Student: This site on a phage protein mixes greasy strand residues with a crowd of acidic side chains. How does a nanobody cover the first while satisfying the second?

Target: MTEKLGVLLVDVPEPKRFYYMYVMDIEIGGKTVYTTDESDDREDVIDDAYKCIQEEAKKYPQFRWVALEELE

Starting nanobody: DVQLVESGGGLVQPGGSLRLSCAASGRTTGSILMGWFRQAPGKEREFVVAIIGPVIFKDAVSLEGRFTISRDNAKNTVYLQINSLRPEDTAVYYCASLLSRRLDGYREPSEYDYWGQGTLVTVSS

This is the structural model for those sequences.
């Protein structure tokens, strides 16, 4: 049974510049670098955000986990 | 999938400045690695600089400080500001995108998935 994948969102105070702020991962030199980026486009988040199951997201209480199918 | 269109090339004097644009469609530029390459006559295509999100990848060419990359997510466009232009900067400048999160190959043209048609920058001598 596969757990649902989701993304990690950052809740920012109003007024915000973009609708989404999300955690993104990249790999270079065998190392993972985590950063945040912003977008108004849900497809950017779906395509590019770091994906993890809800259990993993518990390691990062500063972020709000949202399942991919529930991202609005 | 991704279509890239460069613009802003032209004929400039040494010491001048030029801003190149890369307009993307199909995906926003903030979510994928966007790179600038250049190819001078008779030479291989070489990496200049790239950006993904707020992260910038530089090499020896861009480390001289004359090349600055930026992005405007609202316009889905990446820019290359070139200052203190020299005759050696004469080249066709290409915008390219790499869709992988594994970015070890960011310097290698063969690793990039989509390419623009290029924009010619000519610096008079």

Tutor: Nonpolar groups favor burial, whereas a buried carboxylate needs a charge or hydrogen bond to replace its water. The structures and interface outcomes here are all computed, not measured. Numbering runs sequentially along each chain, without an antibody scheme.

At the start, the binder's CDR2 and CDR3 loops cover target M24, I26, I28 and T35. Binder R27 and R101 pair with target D48, and framework R71 with target D37. Each trial mutates the best binder so far, the parent, and is compared with it.

Student: What happens in the trial of I52F with R101Y?

Tutor: It is predicted to bind worse, with no reliable pose. In the parent, CDR2's I52 rests on target M24 and I26, while CDR3's R101 forms a salt bridge with target D48 and hydrogen bonds to the target backbone. Tyrosine cannot supply that charge, a plausible cost, though either mutation could be responsible.

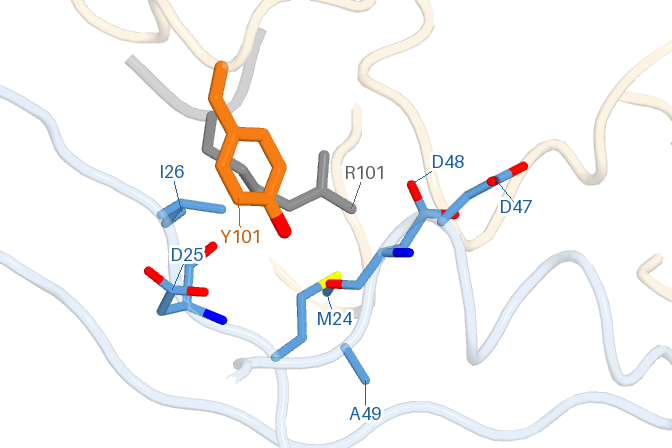
R101Y on the parent's pose near target D25, I26 and D48, with the old side chain gray, the new one orange and target residues blue. Each close-up shows one of several predicted models, with close polar atoms joined by dashes; the description keeps to bonds found in a majority of the models.

Student: And S31G with G53L?

Tutor: The calculation disfavors the pair and cannot place it confidently. Glycine removes the hydroxyl of CDR1's S31, the residue hydrogen bonding to target D48. Leucine adds bulk in CDR2, where G53 only grazes target M24 and D37.

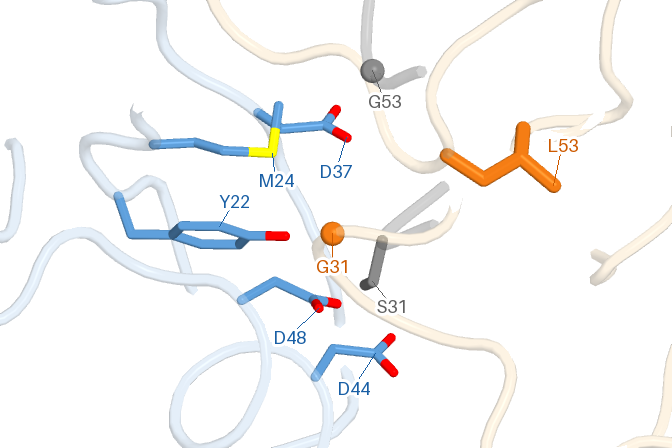
S31G and G53L on the parent's pose, near target M24, D37 and D48.

Student: What about R27H alone?

Tutor: It scores level with the parent, which stays. Histidine, shorter and mostly neutral, gives up this CDR1 salt bridge to target D48 and finds no steady partner. The pose shifts, and binder R101 leaves target I26. That particular bridge appears dispensable.

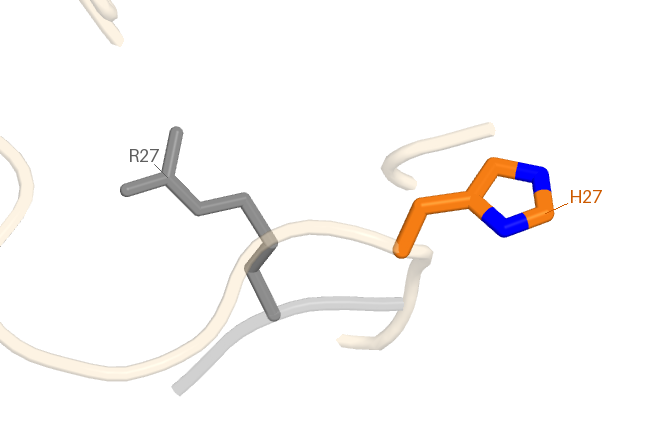
R27H, with the old binder laid onto the new pose and no target residue near enough to draw.

Student: Suppose R27Q comes with G53R.

Tutor: That is a predicted loss, with an uncertain pose. Glutamine cannot keep the salt bridge to target D48, but histidine loses it without penalty, so I suspect position 53. Arginine might complement target D37 in charge yet be too large for the space.

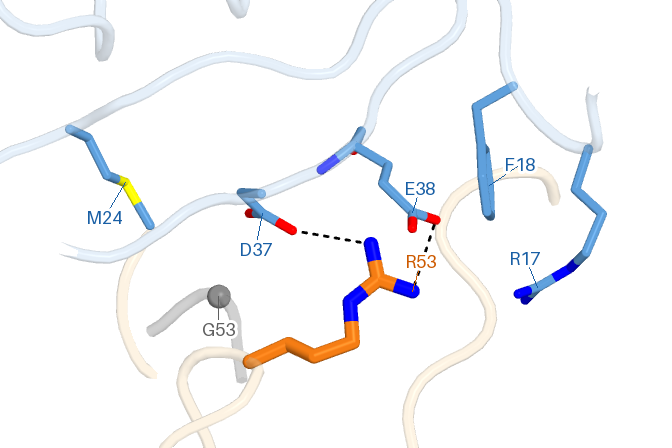
G53R with target M24, D37 and E38.

Student: How do I52M and L103Y fare?

Tutor: They score below the parent, and no dependable pose emerges. Both alter residues that lie against target I26, and CDR3's L103 also pairs its backbone with target E27. Flexible methionine or bulky tyrosine might unsettle that fit, but this trial cannot separate them.

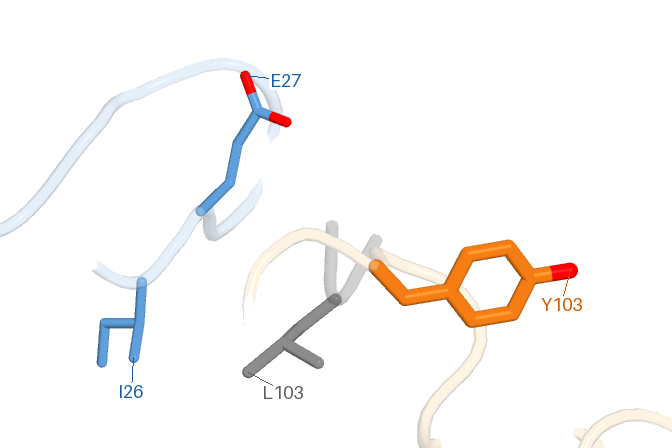
L103Y beside target I26 and E27.

Student: What of G53I with V55S?

Tutor: The modelled interface deteriorates, leaving the placement in doubt. Isoleucine puts a branched side chain near target M24 and D37, where glycine has none. Serine shrinks the nonpolar surface that CDR2's V55 offers target T35.

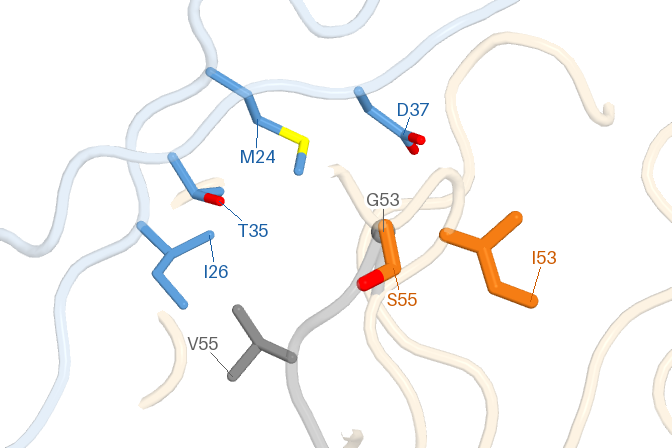
V55S and G53I on the parent's pose, near target M24, T35 and D37.

Student: And I52P together with R101G?

Tutor: This variant is predicted to bind worse and has no trustworthy pose. Proline constrains the backbone beside target M24 and I26, while glycine removes the side chain reaching target D48. It may also loosen the binder backbone that pairs with target E27.

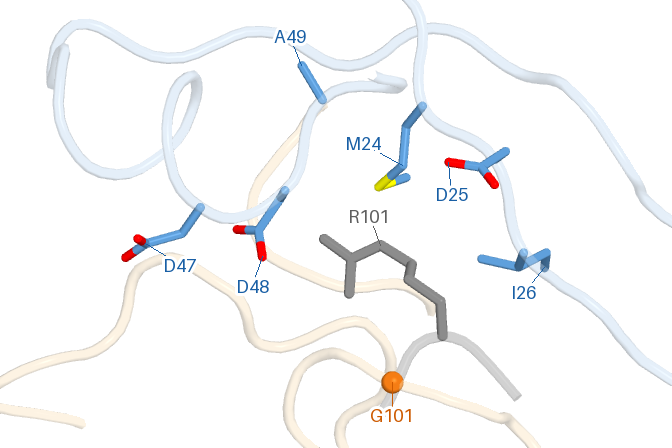
R101G on the parent's pose, near target D25, I26 and D48.

Student: What does G53L do by itself?

Tutor: It gives a predicted loss, again without a settled pose. Here the mutation is isolated, so leucine alone is enough to do harm. I infer that the space by target M24 and D37 is tight, or that the loop needs a small residue to turn. Either would fit the isoleucine and arginine trials.

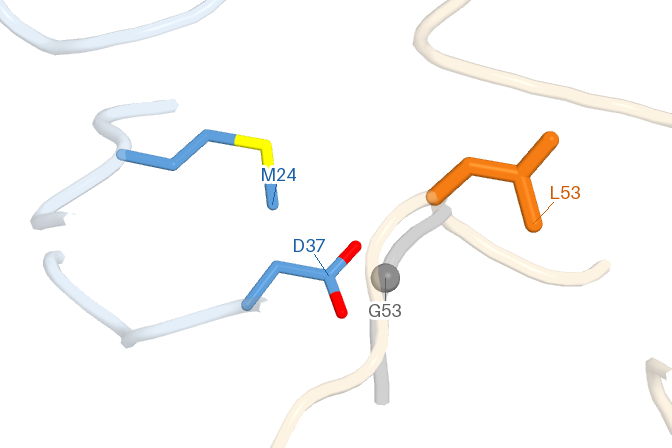
G53L on the parent's pose, beside target M24 and D37.

Student: How about T28I with G53A?

Tutor: The calculation finds little difference, so the parent remains. Alanine nestles against target D37, suggesting there is room for a methyl group. In CDR1, I28 loses threonine's faint contact with target D44. Binder R27 gains a salt bridge to D44, but binder R101 loses hydrogen bonds to the backbone of target D25 and D48, so the changes may cancel.

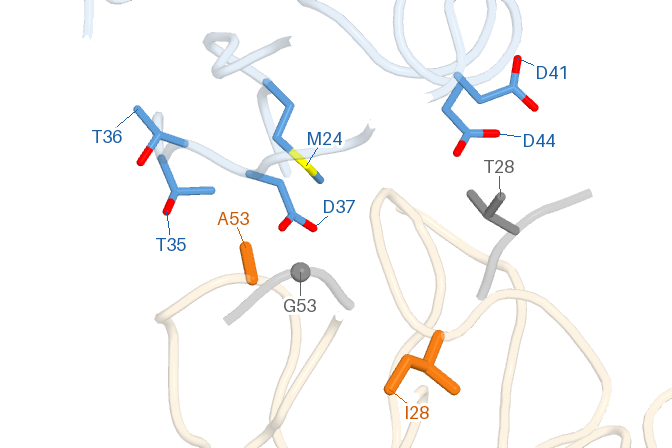
G53A and T28I, with target M24, D37 and D44.

Student: What follows from R102E and Y106G?

Tutor: The pair scores below the parent, with no convincing pose. In CDR3, R102 lies along target E27 and Y106 covers target I28. Glutamate would set like charges together and glycine would uncover a greasy side chain, so both are plausible costs.

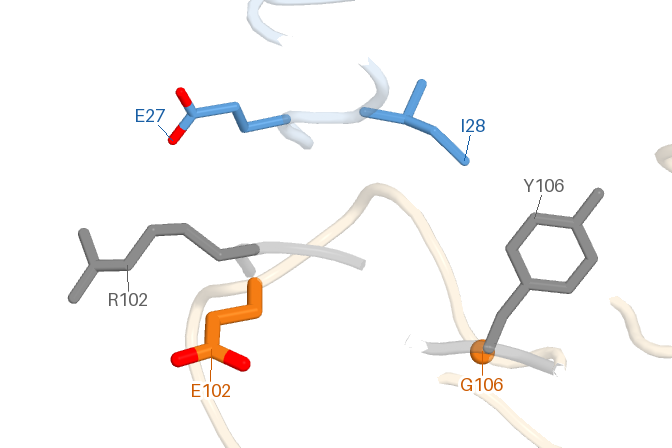
R102E and Y106G on the parent's pose, near target E27 and I28.

Student: And L103I?

Tutor: It brings a large predicted gain and becomes the parent. Leucine touches target I26 and pairs its backbone with target E27. Isoleucine gives up the I26 contact, keeps the pairing and adds a backbone hydrogen bond to target G29. Side chains branched at the beta carbon favor extended backbones, which may help CDR3 align with the target strand.

Farther off, binder T29, G30 and S31 gain hydrogen bonds to target D47, D44 and D48, respectively. Binder I52 loses target M24, and binder R101 loses target I26 and its bond to the D48 backbone. Moving one methyl group seems to reseat several loops.

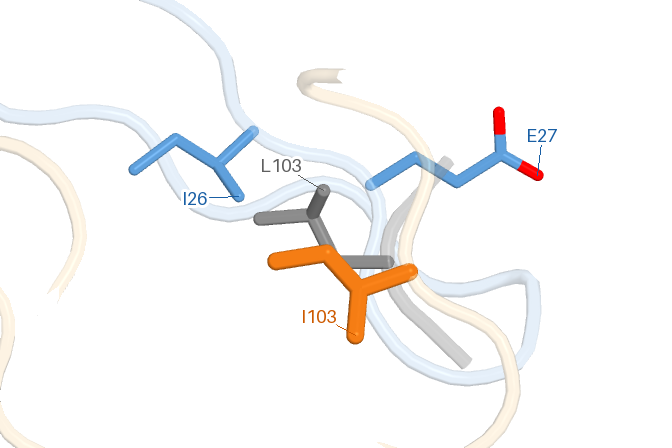
L103I beside target I26 and E27.

Student: On that parent, what do I52L and R102L do?

Tutor: They are predicted to bind far worse, and the pose becomes unreliable. Binder R102 now forms a salt bridge with target E27, which leucine cannot replace. The other mutation reshapes the side chain against target I26, so the lost charge is only a suspect.

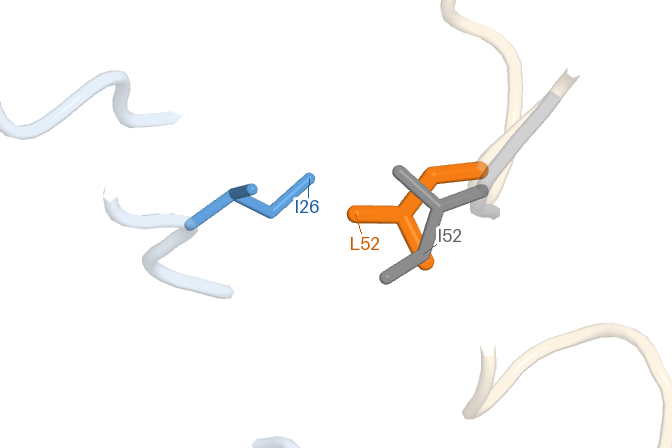
I52L on the parent's pose, next to target I26.

Student: What about I32P with I52F?

Tutor: The modelled interface improves, and both mutations carry forward. Where I52 reaches only target I26, the broad ring of F52 spreads over target M24, D25, I26 and T35. Position 32 in CDR1 has no steady contact before or after, though proline may shape the loop: its neighbors S31 and L33 now meet target M24 and I26. The hydrogen bonds from binder T29 and G30 disappear.

The ring is an attractive explanation, but it is not isolated. Its earlier loss comes alongside R101Y and on another parent, so that result need not reflect phenylalanine itself.

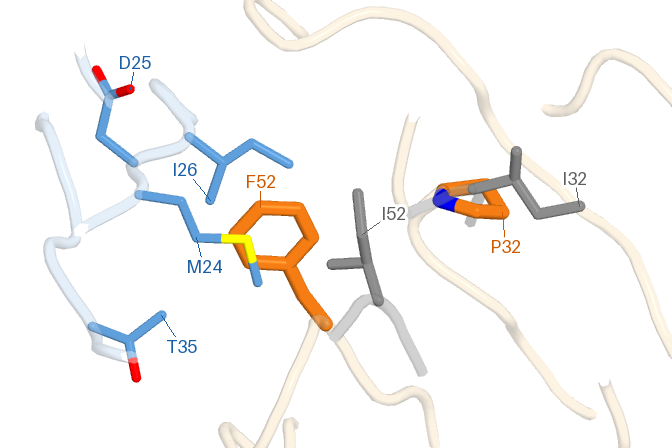
I52F and I32P, with target M24, D25, I26 and T35.

Student: And V55I with R102V?

Tutor: The calculation strongly disfavors them and yields no clear pose. Isoleucine enlarges the side chain against target T35, and valine removes the long, positive one beside target E27. Every replacement of binder R102 so far accompanies a loss, although always with another mutation.

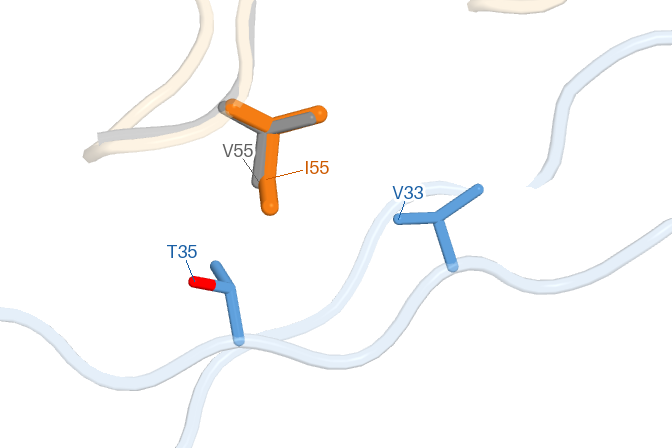
V55I on the parent's pose, near target V33 and T35.

Student: How do T29N and P54Q turn out?

Tutor: They score above the parent and are both kept. In CDR1, asparagine stays against target D47, as threonine does. In CDR2, proline's nonpolar contact with target T35 gives way to a backbone hydrogen bond from Q54. Removing the proline ring frees an amide NH and relaxes the loop, which may allow this.

Binder V55 moves from target T35 to V33, binder I103 gains contact with target I26, and framework D72 forms a salt bridge with target R17. The credit belongs to the pair.

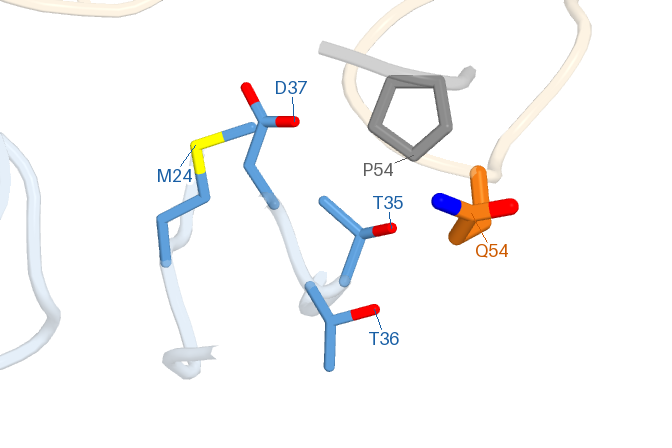
P54Q with target M24, T35, T36 and D37.

Student: What if F52I and I103L restore the starting residues there?

Tutor: The result is a predicted loss. I52 keeps target M24 and I26 but loses D25 and T35. L103 keeps target I26 and the E27 pairing but loses I28 and the bond to G29. New contacts elsewhere, such as binder A74 with target F18, apparently do not compensate. This supports the ring and the branched side chain together, without dividing their contributions.

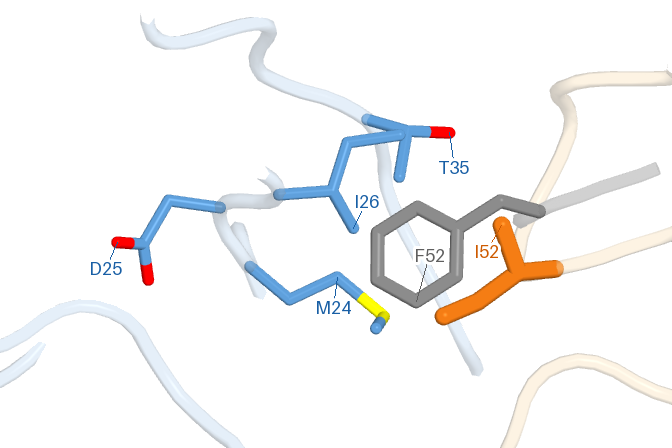
F52I with target M24, D25, I26 and T35.

Student: Which design comes out best overall?

Tutor: The one carrying T29N, I32P, I52F, P54Q and L103I. It scores far above the start, and its predicted interface is confident.

Final nanobody: DVQLVESGGGLVQPGGSLRLSCAASGRTNGSPLMGWFRQAPGKEREFVVAIFGQVIFKDAVSLEGRFTISRDNAKNTVYLQINSLRPEDTAVYYCASLLSRRIDGYREPSEYDYWGQGTLVTVSS

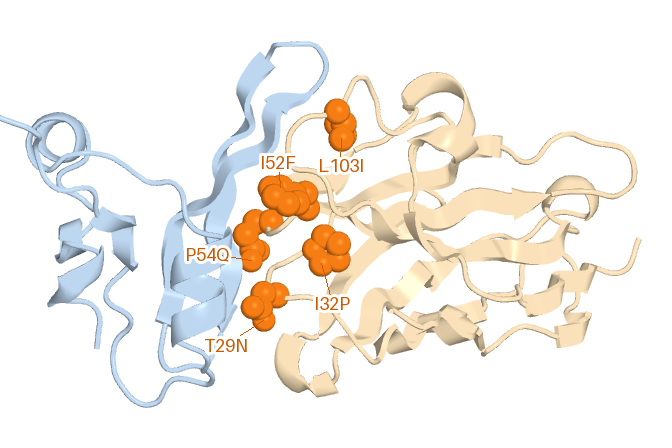
The final complex, with the target pale blue, the binder pale orange and side chains that differ from the start as orange spheres.

Student: So what does this target want from a binder?

Tutor: The predictions favor backbone pairing with target E27 and G29, best seen with isoleucine at binder 103, the only gain traced to a single mutation. They favor nonpolar cover beside it: an aromatic ring at binder 52 over target M24, I26 and T35, with binder F57 and Y106 over target I28. Proline at binder 32, asparagine at 29 and glutamine at 54 are favored too, though only as members of pairs.

Around that core, the favored design matches charges: binder R101 with target D48, R102 with E27, R71 with D37 and D72 with R17. The framework pairs are untested by mutation, and binder R27 seems replaceable. The predictions argue for keeping glycine or alanine at binder 53 and avoiding bulk there and, less directly, against removing the positive charge at 101 or 102.